The target is a DUF4428 domain-containing protein from Enterococcus, possibly a single domain of it: MKSMCELCDLNPGKIITFDNHSICKHCAEHLELKPKEIKDRTMESIIKRQEEIIKKDQAMQAKGNLCYLCEEETGKYFTSDFYRVGKSCLKKLKVSTWSVDKKSFADLQQIQELINKQSEIAKANEKNAEVYGNLCALCQDNKGKYLTSDNYQICKKCAGQLGVQGQGYTQTWTLKDLRNVQEDNRLFNPTTTIAGSIEFDEPEKKFRLVGSSKILPVSIIADYKILEKKIPISQKKTYLMIALVVSIF

The starting nanobody, numbered sequentially along its chain rather than by an antibody scheme: QVQLQESGGGLVQAGGSLRLSCAASGTTFRISPMGWYRQAPGKERELVAGILVIGITRYADSVKGRFTISRDNAKNTVYLQMNSLKPEDTAVYYCAVYAYDDDDYDTRQRYWGQGTQVTVSS

Computed backbone of the complex, before any changes:
């Protein structure tokens, strides 16, 4: 059942208010409300929000032709929904002045949120290399040599034991992931070895290749599923051989 | 497909007035911002005035106080009332709408009219 938006009467209203009125996505964006916020509102509350937004916009325009993102520089460029944006703000967002008229103001706000989140993560990670002094975050006994993806130090010994020796390999893992591998290795108790190449922990229904830190459930052999991101191409032939061996048994 | 039909352009003396109209039509479309752009010879296209579905209007600095944008939602038509026209307002005026494709709310497209010439003589 298609109902027209009860604010604009131009677009189908696919977002339903708490009291069963229809609002379109465009009106939601201009009201600066997410769909779930509209679902929790009455139509009366939506109309009051519209009045608030109109008053806010009038006040903003009275301050001159300022950028709506920073309210400091002149907004010489317009989004697809006619919000003024300044050149410096576009540069910070890595949005071309040639493409800004193809993006809504909401699109720019989303890009800004992603950049802010990435900056917060980078800030937190910057301190991680020093959390344990110059010591490995796993053993806390040896000097760190390699950095994880979240910037913790790992010594050569721990990296070797985990099969991630080398900065390029260690950098693909978080500290949490490496701790999980370390715990899996501690709990892995091989009961059977096939062809000197494959170790099975039969009670836990897991296996690994000899020399690998990657412990896998035997169930993936039956499905012929290989975690492509986690299994190097050079090892795929061996995993296909495992699938053949297990399917016989 | 959205189709835009502009009207109301022409020749007018400086200080005069002109009213542009743009009717948007199509089998199915979802629209929100509608606006007027202009392009003078040898210059880049620029926004003149825009209107959002919730009643917010915006204007280029050069036309504030002289131009008024309005919208008749029932007719899906936007108007540009141009008063106190100056020779520097001479340009091809384009109606634009930013609309979603039929059932795909994630895809937005800008649609342009063919333009209407406004010439302001001194």
């Amino acid at each position: 059942m298609k109902s027209m938006c009860e604010l604009c009467d131009l677009n189908p209203g696919k977002i339903i208010t708490f009291d069963n009125h229809s609002i379109c996505k465009h009106c939601a964006e201009h009201l600066e409300l997410k769909p779930k916020e509209i679902k929790d509102r009455t139509m009366e509350s939506i109309i009051k929000r519209q009045e608030e937004i109109i008053k806010k916009d009038q006040a903003m325009q009275a301050k001159g032709n300022l950028c709506y993102l920073c309210e400091e520089e002149t907004g010489k460029y317009f989004t697809s929904d006619f919000y003024r944006v300044g050149k410096s703000c576009l540069k910070k967002l890595k949005v071309s002045t040639w493409s800004v008229d193809k993006k809504s103001f909401a699109d720019l706000q989303q890009i800004q949120e992603l950049i802010n989140k990435q900056s917060e993560i980078a800030k937190a990670n910057e301190k991680n290399a020093e959390v344990y002094g110059n010591l490995c975050a796993l053993c806390q006994d040896n000097k760190g040599k390699y950095l994880t993806s979240d910037n913790y130090q790992i010594c050569k010994k721990c990296a070797g034991q985990l099969g991630v020796q080398g900065q390029g390999y260690t950098q693909t893992w978080t500290l949490k992931d490496l701790r999980n591998v370390q715990e899996d290795n501690r709990l892995f108790n091989p009961t059977t070895t096939i062809a000197g190449s494959i170790e099975f922990d039969e009670p836990e229904k897991k296996f690994r290749l000899v020399g690998s830190s990657k412990i896998l459930p035997v169930s993936i052999i039956a499905d012929y599923k290989i975690l492509e991101k986690k299994i190097p191409i050079s090892q795929k032939k061996t995993y296909l051989m495992i699938a053949l061996v297990v399917s016989i048994f | 497909q959205v189709q835009l039909q502009e009207s109301g352009g022409g020749l007018v003396q400086a200080g005069g007035s002109l009213r542009l109209s743009c009717a948007a039509s199509g089998t199915t479309f979802r629209i929100s911002p509608m606006g007027w752009y202009r392009q003078a010879p040898g210059k880049e296209r620029e926004l003149v005035a825009g209107i959002l579905v919730i009643g917010i209007t915006r204007y280029a600095d050069s036309v504030k106080g002289r131009f008024t944008i309005s919208r008749d939602n029932a007719k899906n038509t936007v108007y540009l009332q141009m008063n106190s026209l100056k020779p520097e307002d001479t340009a091809v005026y384009y109606c634009a709408v930013y609309a979603y494709d039929d059932d795909d709310y994630d895809t937005r497209q800008r649609y342009w009219g063919q333009g209407t010439q406004v010439t302001v003589s001194s």

All structures and outcomes here are computed, and none has been measured in an experiment.

Step 1. Would dropping P33G/R58Y/D103P/D106R mean missing a better predicted binder? The binder's Pro33 rests on target Ser80, Asp81 and Phe82. Its Arg58, Asp103 and Asp106 form salt bridges with target Asp57, Lys2 and Lys25, respectively.

Result: No, drop it; predicted binding declines sharply, and no reliable pose emerges. Giving up three salt bridges at once is a plausible cause. The starting design remains the parent, the best so far and the basis for the next step.

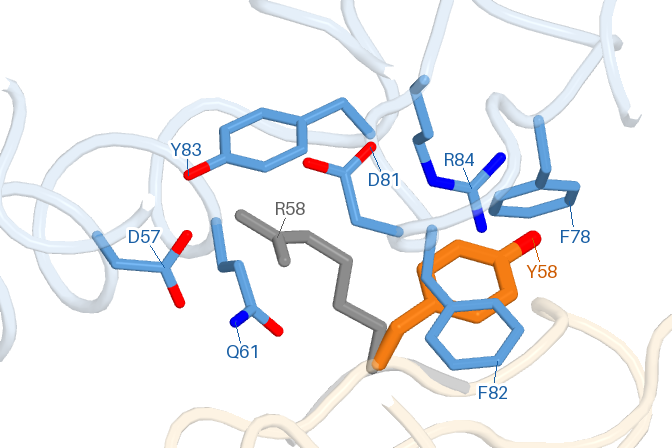
R58Y overlaid on the parent's pose near target Asp57, Phe82 and Tyr83, with the old side chain gray, the new one orange and target residues blue. Only one of the repeated predictions is pictured each time, with dashes for its possible hydrogen bonds; the discussion ignores those that don't recur across predictions.

Step 2. Is predicted binding better after S32E/G50D/I54V/Y59Q, or not? Binder Ser32 touches target His26, and Gly50 grazes Phe82. Binder Ile54 lies against target Cys27, His30 and Gln50, while Tyr59 hydrogen-bonds through its backbone to Arg84.

Result: Not better. It is predicted to be far worse, with no dependable pose. Burying an aspartate beside the target's Phe82 ring could be costly, as could shortening the binder's Ile54.

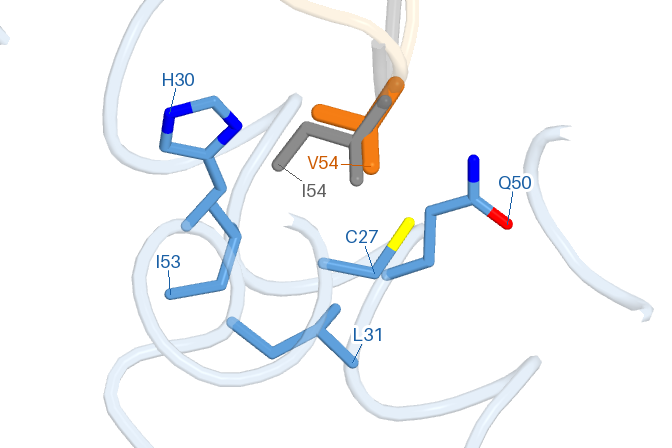
I54V overlaid on the parent's pose near target Cys27, His30 and Gln50.

Step 3. Up, down or flat: computed binding after P33A? This removes the CDR1 proline ring that meets target Ser80, Asp81 and Phe82.

Result: Flat, by prediction, so the parent stays. Ala33 loses target Ser80 but keeps Asp81 and Phe82, and binder Val53 gains a contact with target His26. The ring appears dispensable.

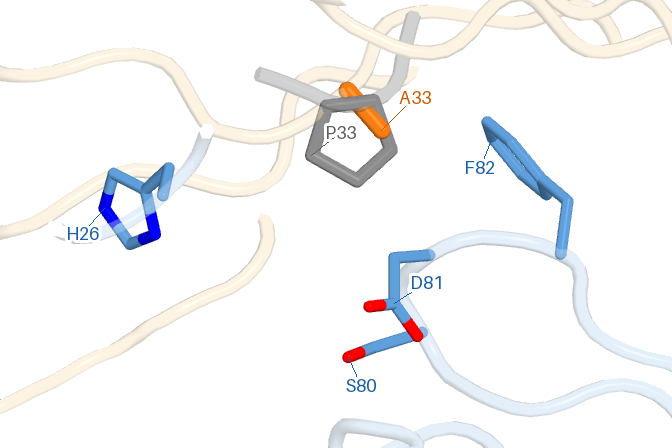
P33A beside target Ser80, Asp81 and Phe82.

Step 4. Is V53E/R58V worth synthesizing for tighter predicted binding? In CDR2, Val53 touches target Cys8. Besides pairing with target Asp57, Arg58 leans on Phe82 and Tyr83 and hydrogen-bonds to the Phe82 backbone.

Result: No, it is expected to bind far worse, and its placement is uncertain. Glutamate brings charge to a nonpolar contact, and valine cannot form arginine's salt bridge; either could be responsible.

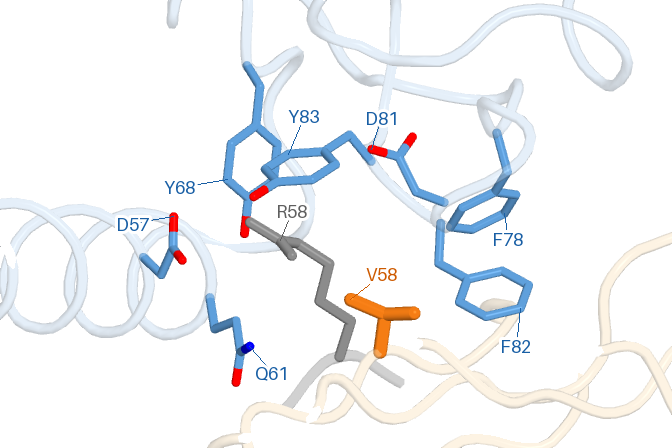
R58V near target Asp57, Phe82 and Tyr83.

Step 5. How does R110Q affect the bound state? Arg110, in CDR3, only brushes target Asp101.

Result: The modelled bound state is about as stable as before, and the parent is kept. Gln110 brushes the same residue, suggesting that the positive charge contributes little in this design.

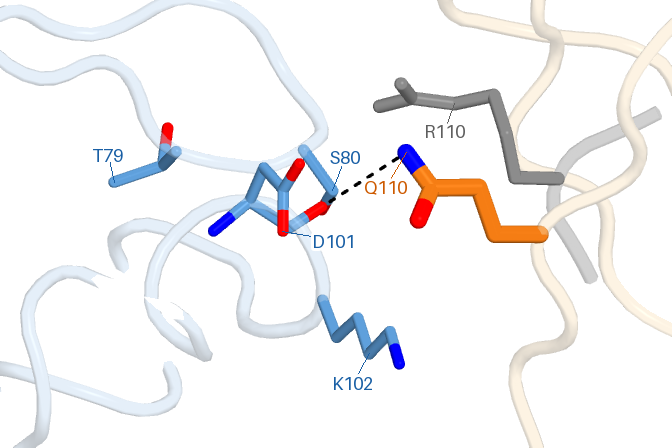
R110Q near target Ser80 and Asp101.

Step 6. Is M34A/L52S/I54L/Y98V expected to make the binder less effective? Binder Met34 grazes target Phe82, Leu52 sits against His30 and Asp81, and Tyr98 against Ser80. Binder Ile54 covers target Cys27, His30 and Gln50.

Result: Yes, it is predicted to be less effective and lacks a trustworthy pose. Three side chains shrink and one changes its branching, which may loosen the fit, especially around target His30.

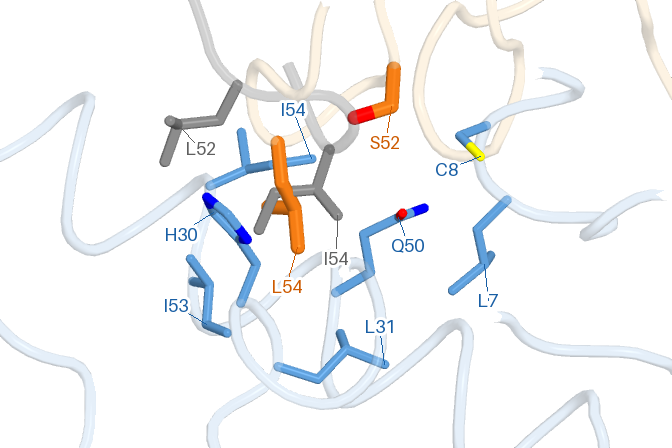
I54L and L52S near target Cys8, His30 and Gln50.

Step 7. Would passing over F29S/S32L/P33N/Y98R mean missing a better predicted binder? Binder Phe29 hardly reaches target Asn11, Ser32 touches His26, and Pro33 and Tyr98 both meet Ser80.

Result: No; computed binding falls steeply, and no convincing pose is found. Phe29 often supports the CDR1 loop from within, so its loss might matter, but the four effects cannot be separated.

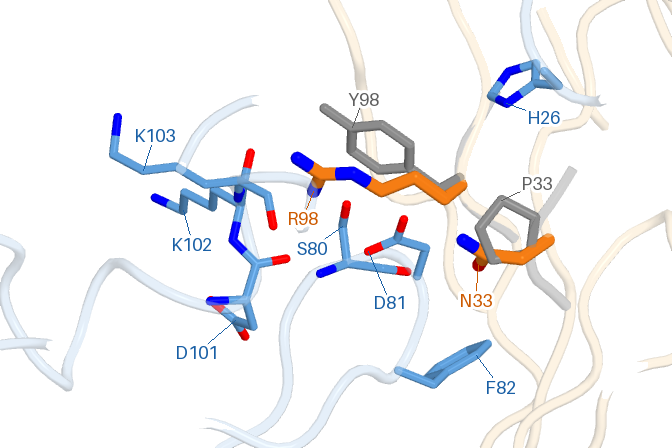
P33N and Y98R overlaid on the parent's pose near target Ser80, Asp81 and Phe82.

Step 8. Does P33N/Y105K improve modelled binding, or not? Binder Pro33 lies on target Ser80 through Phe82. In CDR3, Tyr105 rests on target Lys14 and Lys25 and makes hydrogen bonds to Pro12 and Lys25.

Result: Yes, predicted binding is better, and this variant becomes the parent. Asn33 hydrogen-bonds to the target's Ser80 backbone and still touches Phe82. Lys105 has no lasting contact, and binder Asp106 loses its salt bridge to target Lys25. The new hydrogen bond may help, though neither substitution is tested alone. Evidently Asn33 can be accommodated, despite step 7.

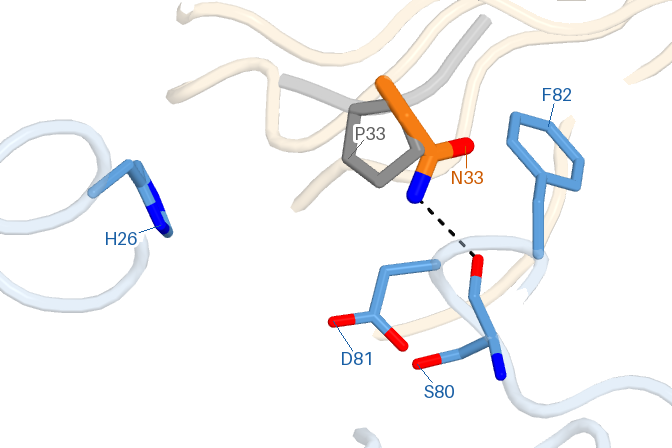
P33N beside target Ser80, Asp81 and Phe82.

Step 9. Does I54T/R58Y move computed binding up, down or not at all? Binder Ile54 contacts target Cys27 and His30, and Arg58 bridges to Asp57 while lying on Phe82 and Tyr83.

Result: Far down, by prediction, with no credible pose. Threonine offers less nonpolar surface and tyrosine no positive charge. Every variant altering either position has fared worse, although always with other substitutions present.

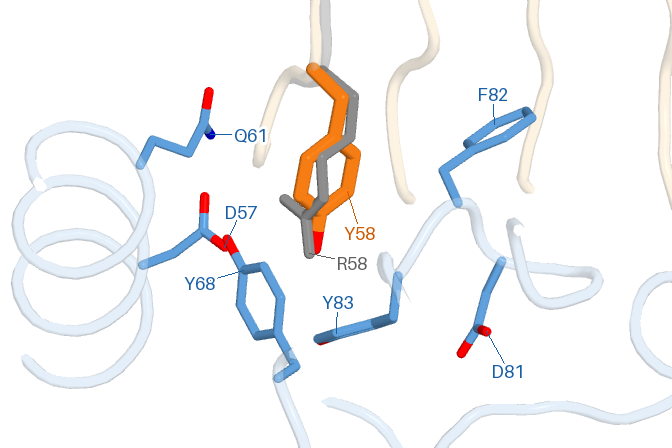
R58Y overlaid on the parent's pose near target Asp57, Tyr68 and Tyr83.

Step 10. Is K105M worth making if the goal is tighter predicted binding? The parent's Lys105 has no consistent partner on the target.

Result: Probably not; predicted binding looks unchanged, and Lys105 stays. Met105 settles against target Lys25, His26 and Glu29, and binder Asp103 reaches Lys14. These added contacts bring no evident benefit, perhaps because they are exposed to solvent.

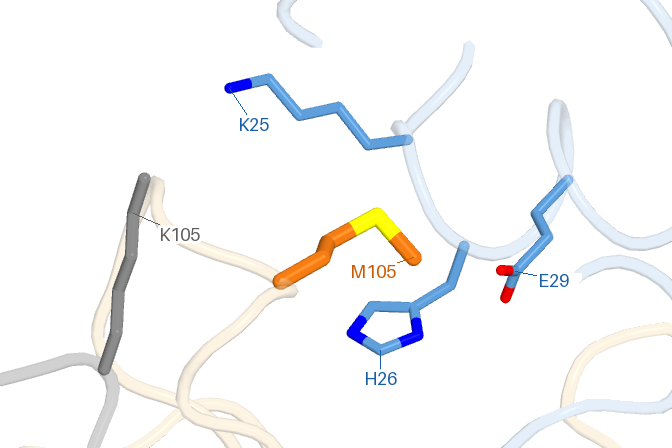
K105M near target Lys25, His26 and Glu29, with the parent overlaid on the new pose.

Step 11. What does F29N/N33V/G35Y/I56K do to the bound state? Binder Phe29 has no stable target contact, Asn33 bonds to target Ser80, and Gly35 skims Phe82. Binder Ile56 touches the target's Ile54 and Asp57.

Result: The bound state is strongly destabilised in the model, leaving no clear pose. Valine cannot make the side-chain hydrogen bond of Asn33, and a tyrosine in place of glycine may crowd target Phe82.

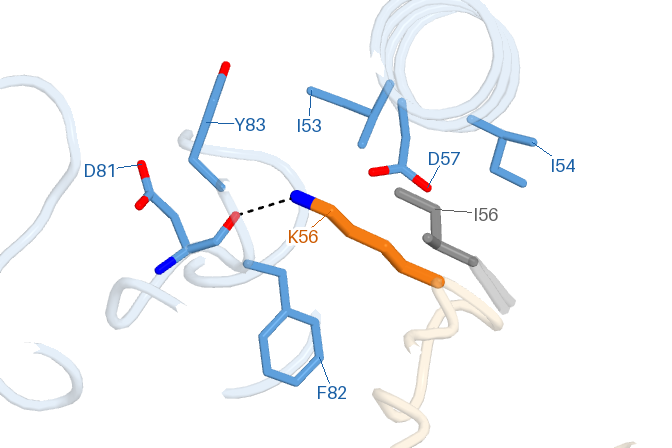
I56K near target Ile53, Ile54 and Asp57.

Step 12. Is N33D/G50S/V53I/Y100F expected to render the binder less effective? Binder Asn33 bonds to target Ser80, Gly50 barely reaches Phe82, and Val53 touches Cys8, His26 and Cys27. Binder Tyr100 lies on target His26 and hydrogen-bonds to Lys25.

Result: No, it is predicted to be more effective, and all four substitutions pass into the new parent. Asp33 hydrogen-bonds to target His30, despite sitting near the like-charged Asp81. Ser50 meets target Phe82, the longer Ile53 also reaches His30, and Phe100 keeps His26 while losing the bond to Lys25. Binder Arg58 gains contacts with target Gln61 and Tyr68. A snugger fit around the target's histidines may explain the gain, but the credit belongs to the set.

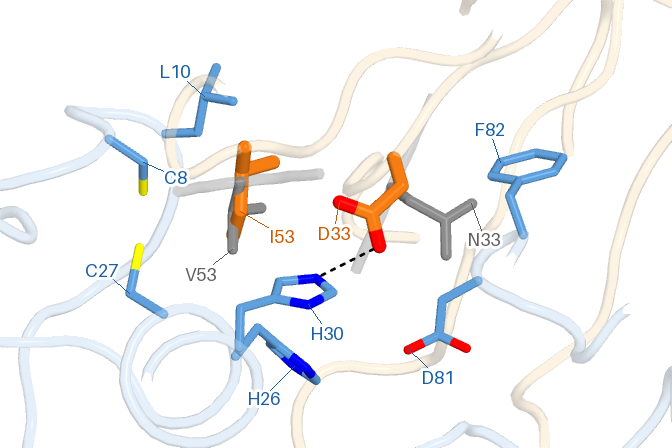
V53I and N33D near target Cys8, His26, His30 and Asp81.

Step 13. Would leaving out I31V/L52R/D102P/R110G cost us a better predicted binder? Binder Leu52 nestles against target His30, Phe82 and Tyr83. Binder Ile31 and Arg110 just skim target Leu10 and Asp101, respectively, and Asp102 has no regular contact.

Result: No, leave it out; predicted binding drops heavily and the pose is unresolved. A long, charged arginine may not fit the aromatic niche that holds Leu52, and proline and glycine could also reshape CDR3.

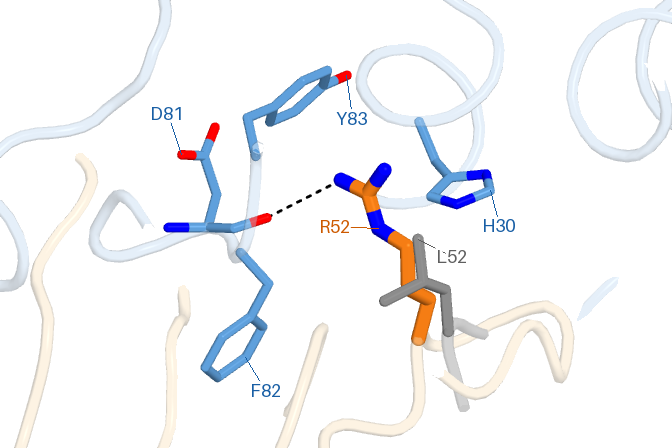
L52R near target His30, Phe82 and Tyr83.

Step 14. Is computed binding better after K105M in the current parent, or not? Binder Lys105 still makes no sustained contact with the target.

Result: Not better; it is predicted to be about the same, so Lys105 remains. This time Met105 only grazes target Lys25. Two similar outcomes suggest that the position is peripheral.

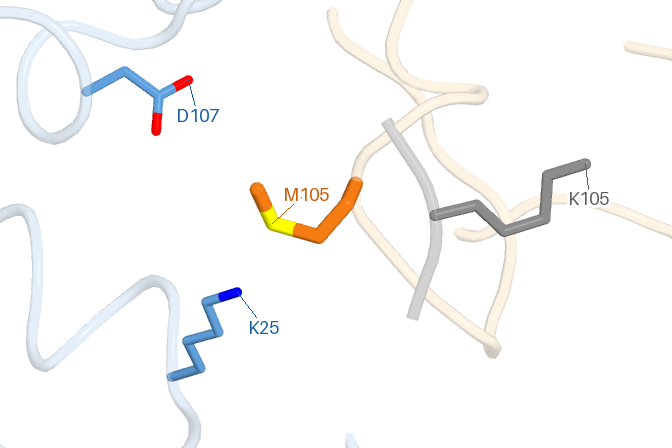
K105M near target Lys25 and Asp107.

Step 15. Up, down or flat: modelled binding after D33F? Binder Asp33 hydrogen-bonds to target His30, touches Phe82 and lies close to Asp81.

Result: Steeply down in the prediction, with no reliable pose. Phenylalanine removes the charge repulsion with target Asp81, but also the bond to His30. Since proline and alanine are accommodated here without such a bond, bulk is the likelier problem.

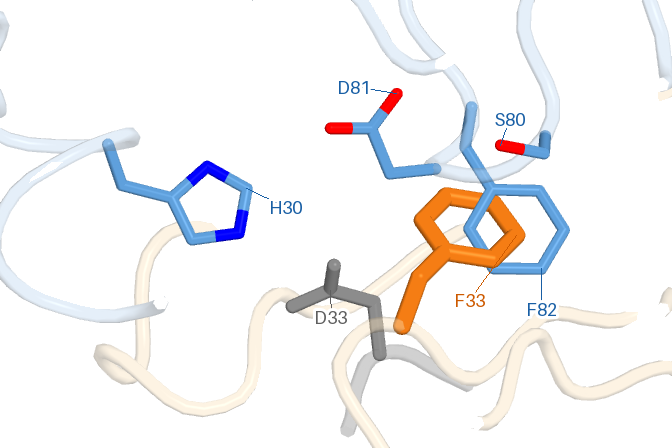
D33F overlaid on the parent's pose near target His30, Asp81 and Phe82.

Step 16. Is D33F/I53F worth synthesizing for tighter predicted binding? Binder Asp33 bonds to target His30, and Ile53 fits among Cys8, His26, Cys27 and His30.

Result: No, it is expected to bind far worse, and no firm pose emerges. D33F alone causes a large predicted decline, so this shows only that a second ring does not rescue it.

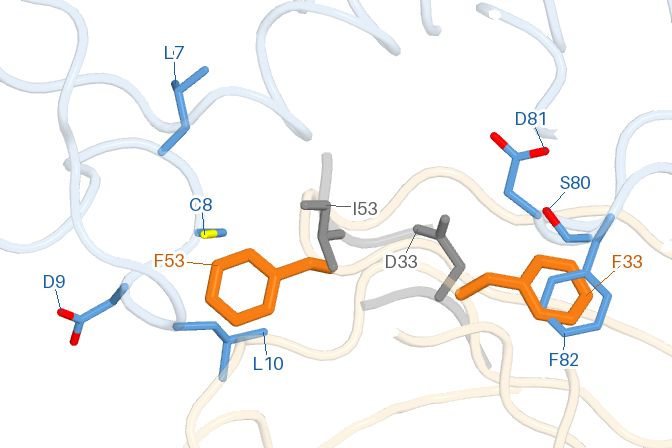
I53F and D33F overlaid on the parent's pose near target Cys8, Leu10, Asp81 and Phe82.

Step 17. How would you characterise the impact of S32N on the bound state? In this parent, binder Ser32 makes only glancing contact with target His26.

Result: The bound state is predicted to be stabilised, and S32N is kept. Asn32 hydrogen-bonds to target Asn11 and rests on His26. Binder Ile53, Tyr98 and Arg110 also gain contacts with target Leu10, His26 and Ser80, respectively. The amide probably spans a gap that serine is too short to fill.

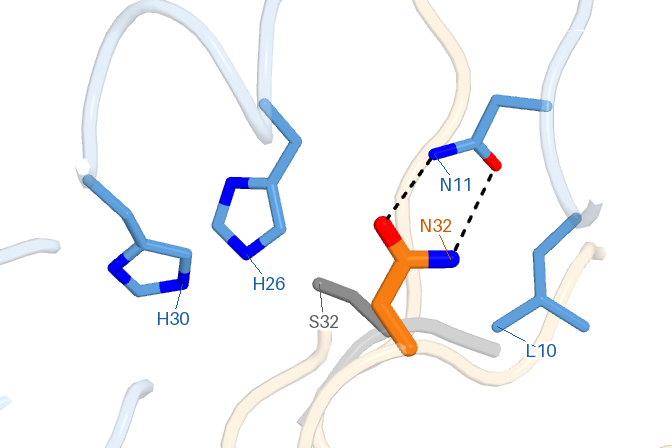
S32N near target Asn11, His26 and His30.

The best design comes from step 17. It carries S32N/P33D/G50S/V53I/Y100F/Y105K, has a confidently modelled interface and is predicted to bind far better than the start: QVQLQESGGGLVQAGGSLRLSCAASGTTFRINDMGWYRQAPGKERELVASILIIGITRYADSVKGRFTISRDNAKNTVYLQMNSLKPEDTAVYYCAVYAFDDDDKDTRQRYWGQGTQVTVSS

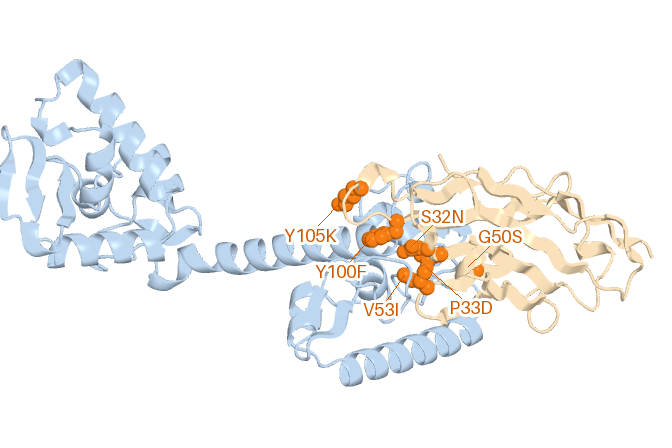
The whole final complex, with the target pale blue, the binder pale orange and side chains that differ from the start as orange spheres.

The predictions favor a binder that covers two patches of this target. Around target Cys8, His26, Cys27 and His30, they favor aliphatic side chains at binder positions 52 to 54, with compact polar residues alongside: Asn32 to bond with target Asn11, and Asp33 with the two histidines. On the other patch, target Phe82 is surrounded by binder Tyr37, Leu47 and a small residue at 50, while binder Arg58 pairs with target Asp57 and bonds to Tyr68.

The predictions argue most directly against a bulky ring at binder position 33. More tentatively, since these changes come only in combinations, they disfavor charge at 50, 52 or 53 and replacing the binder's Ile54 or Arg58. Swapping lysine for methionine at 105, or arginine for glutamine at 110, makes little predicted difference in the parents tested.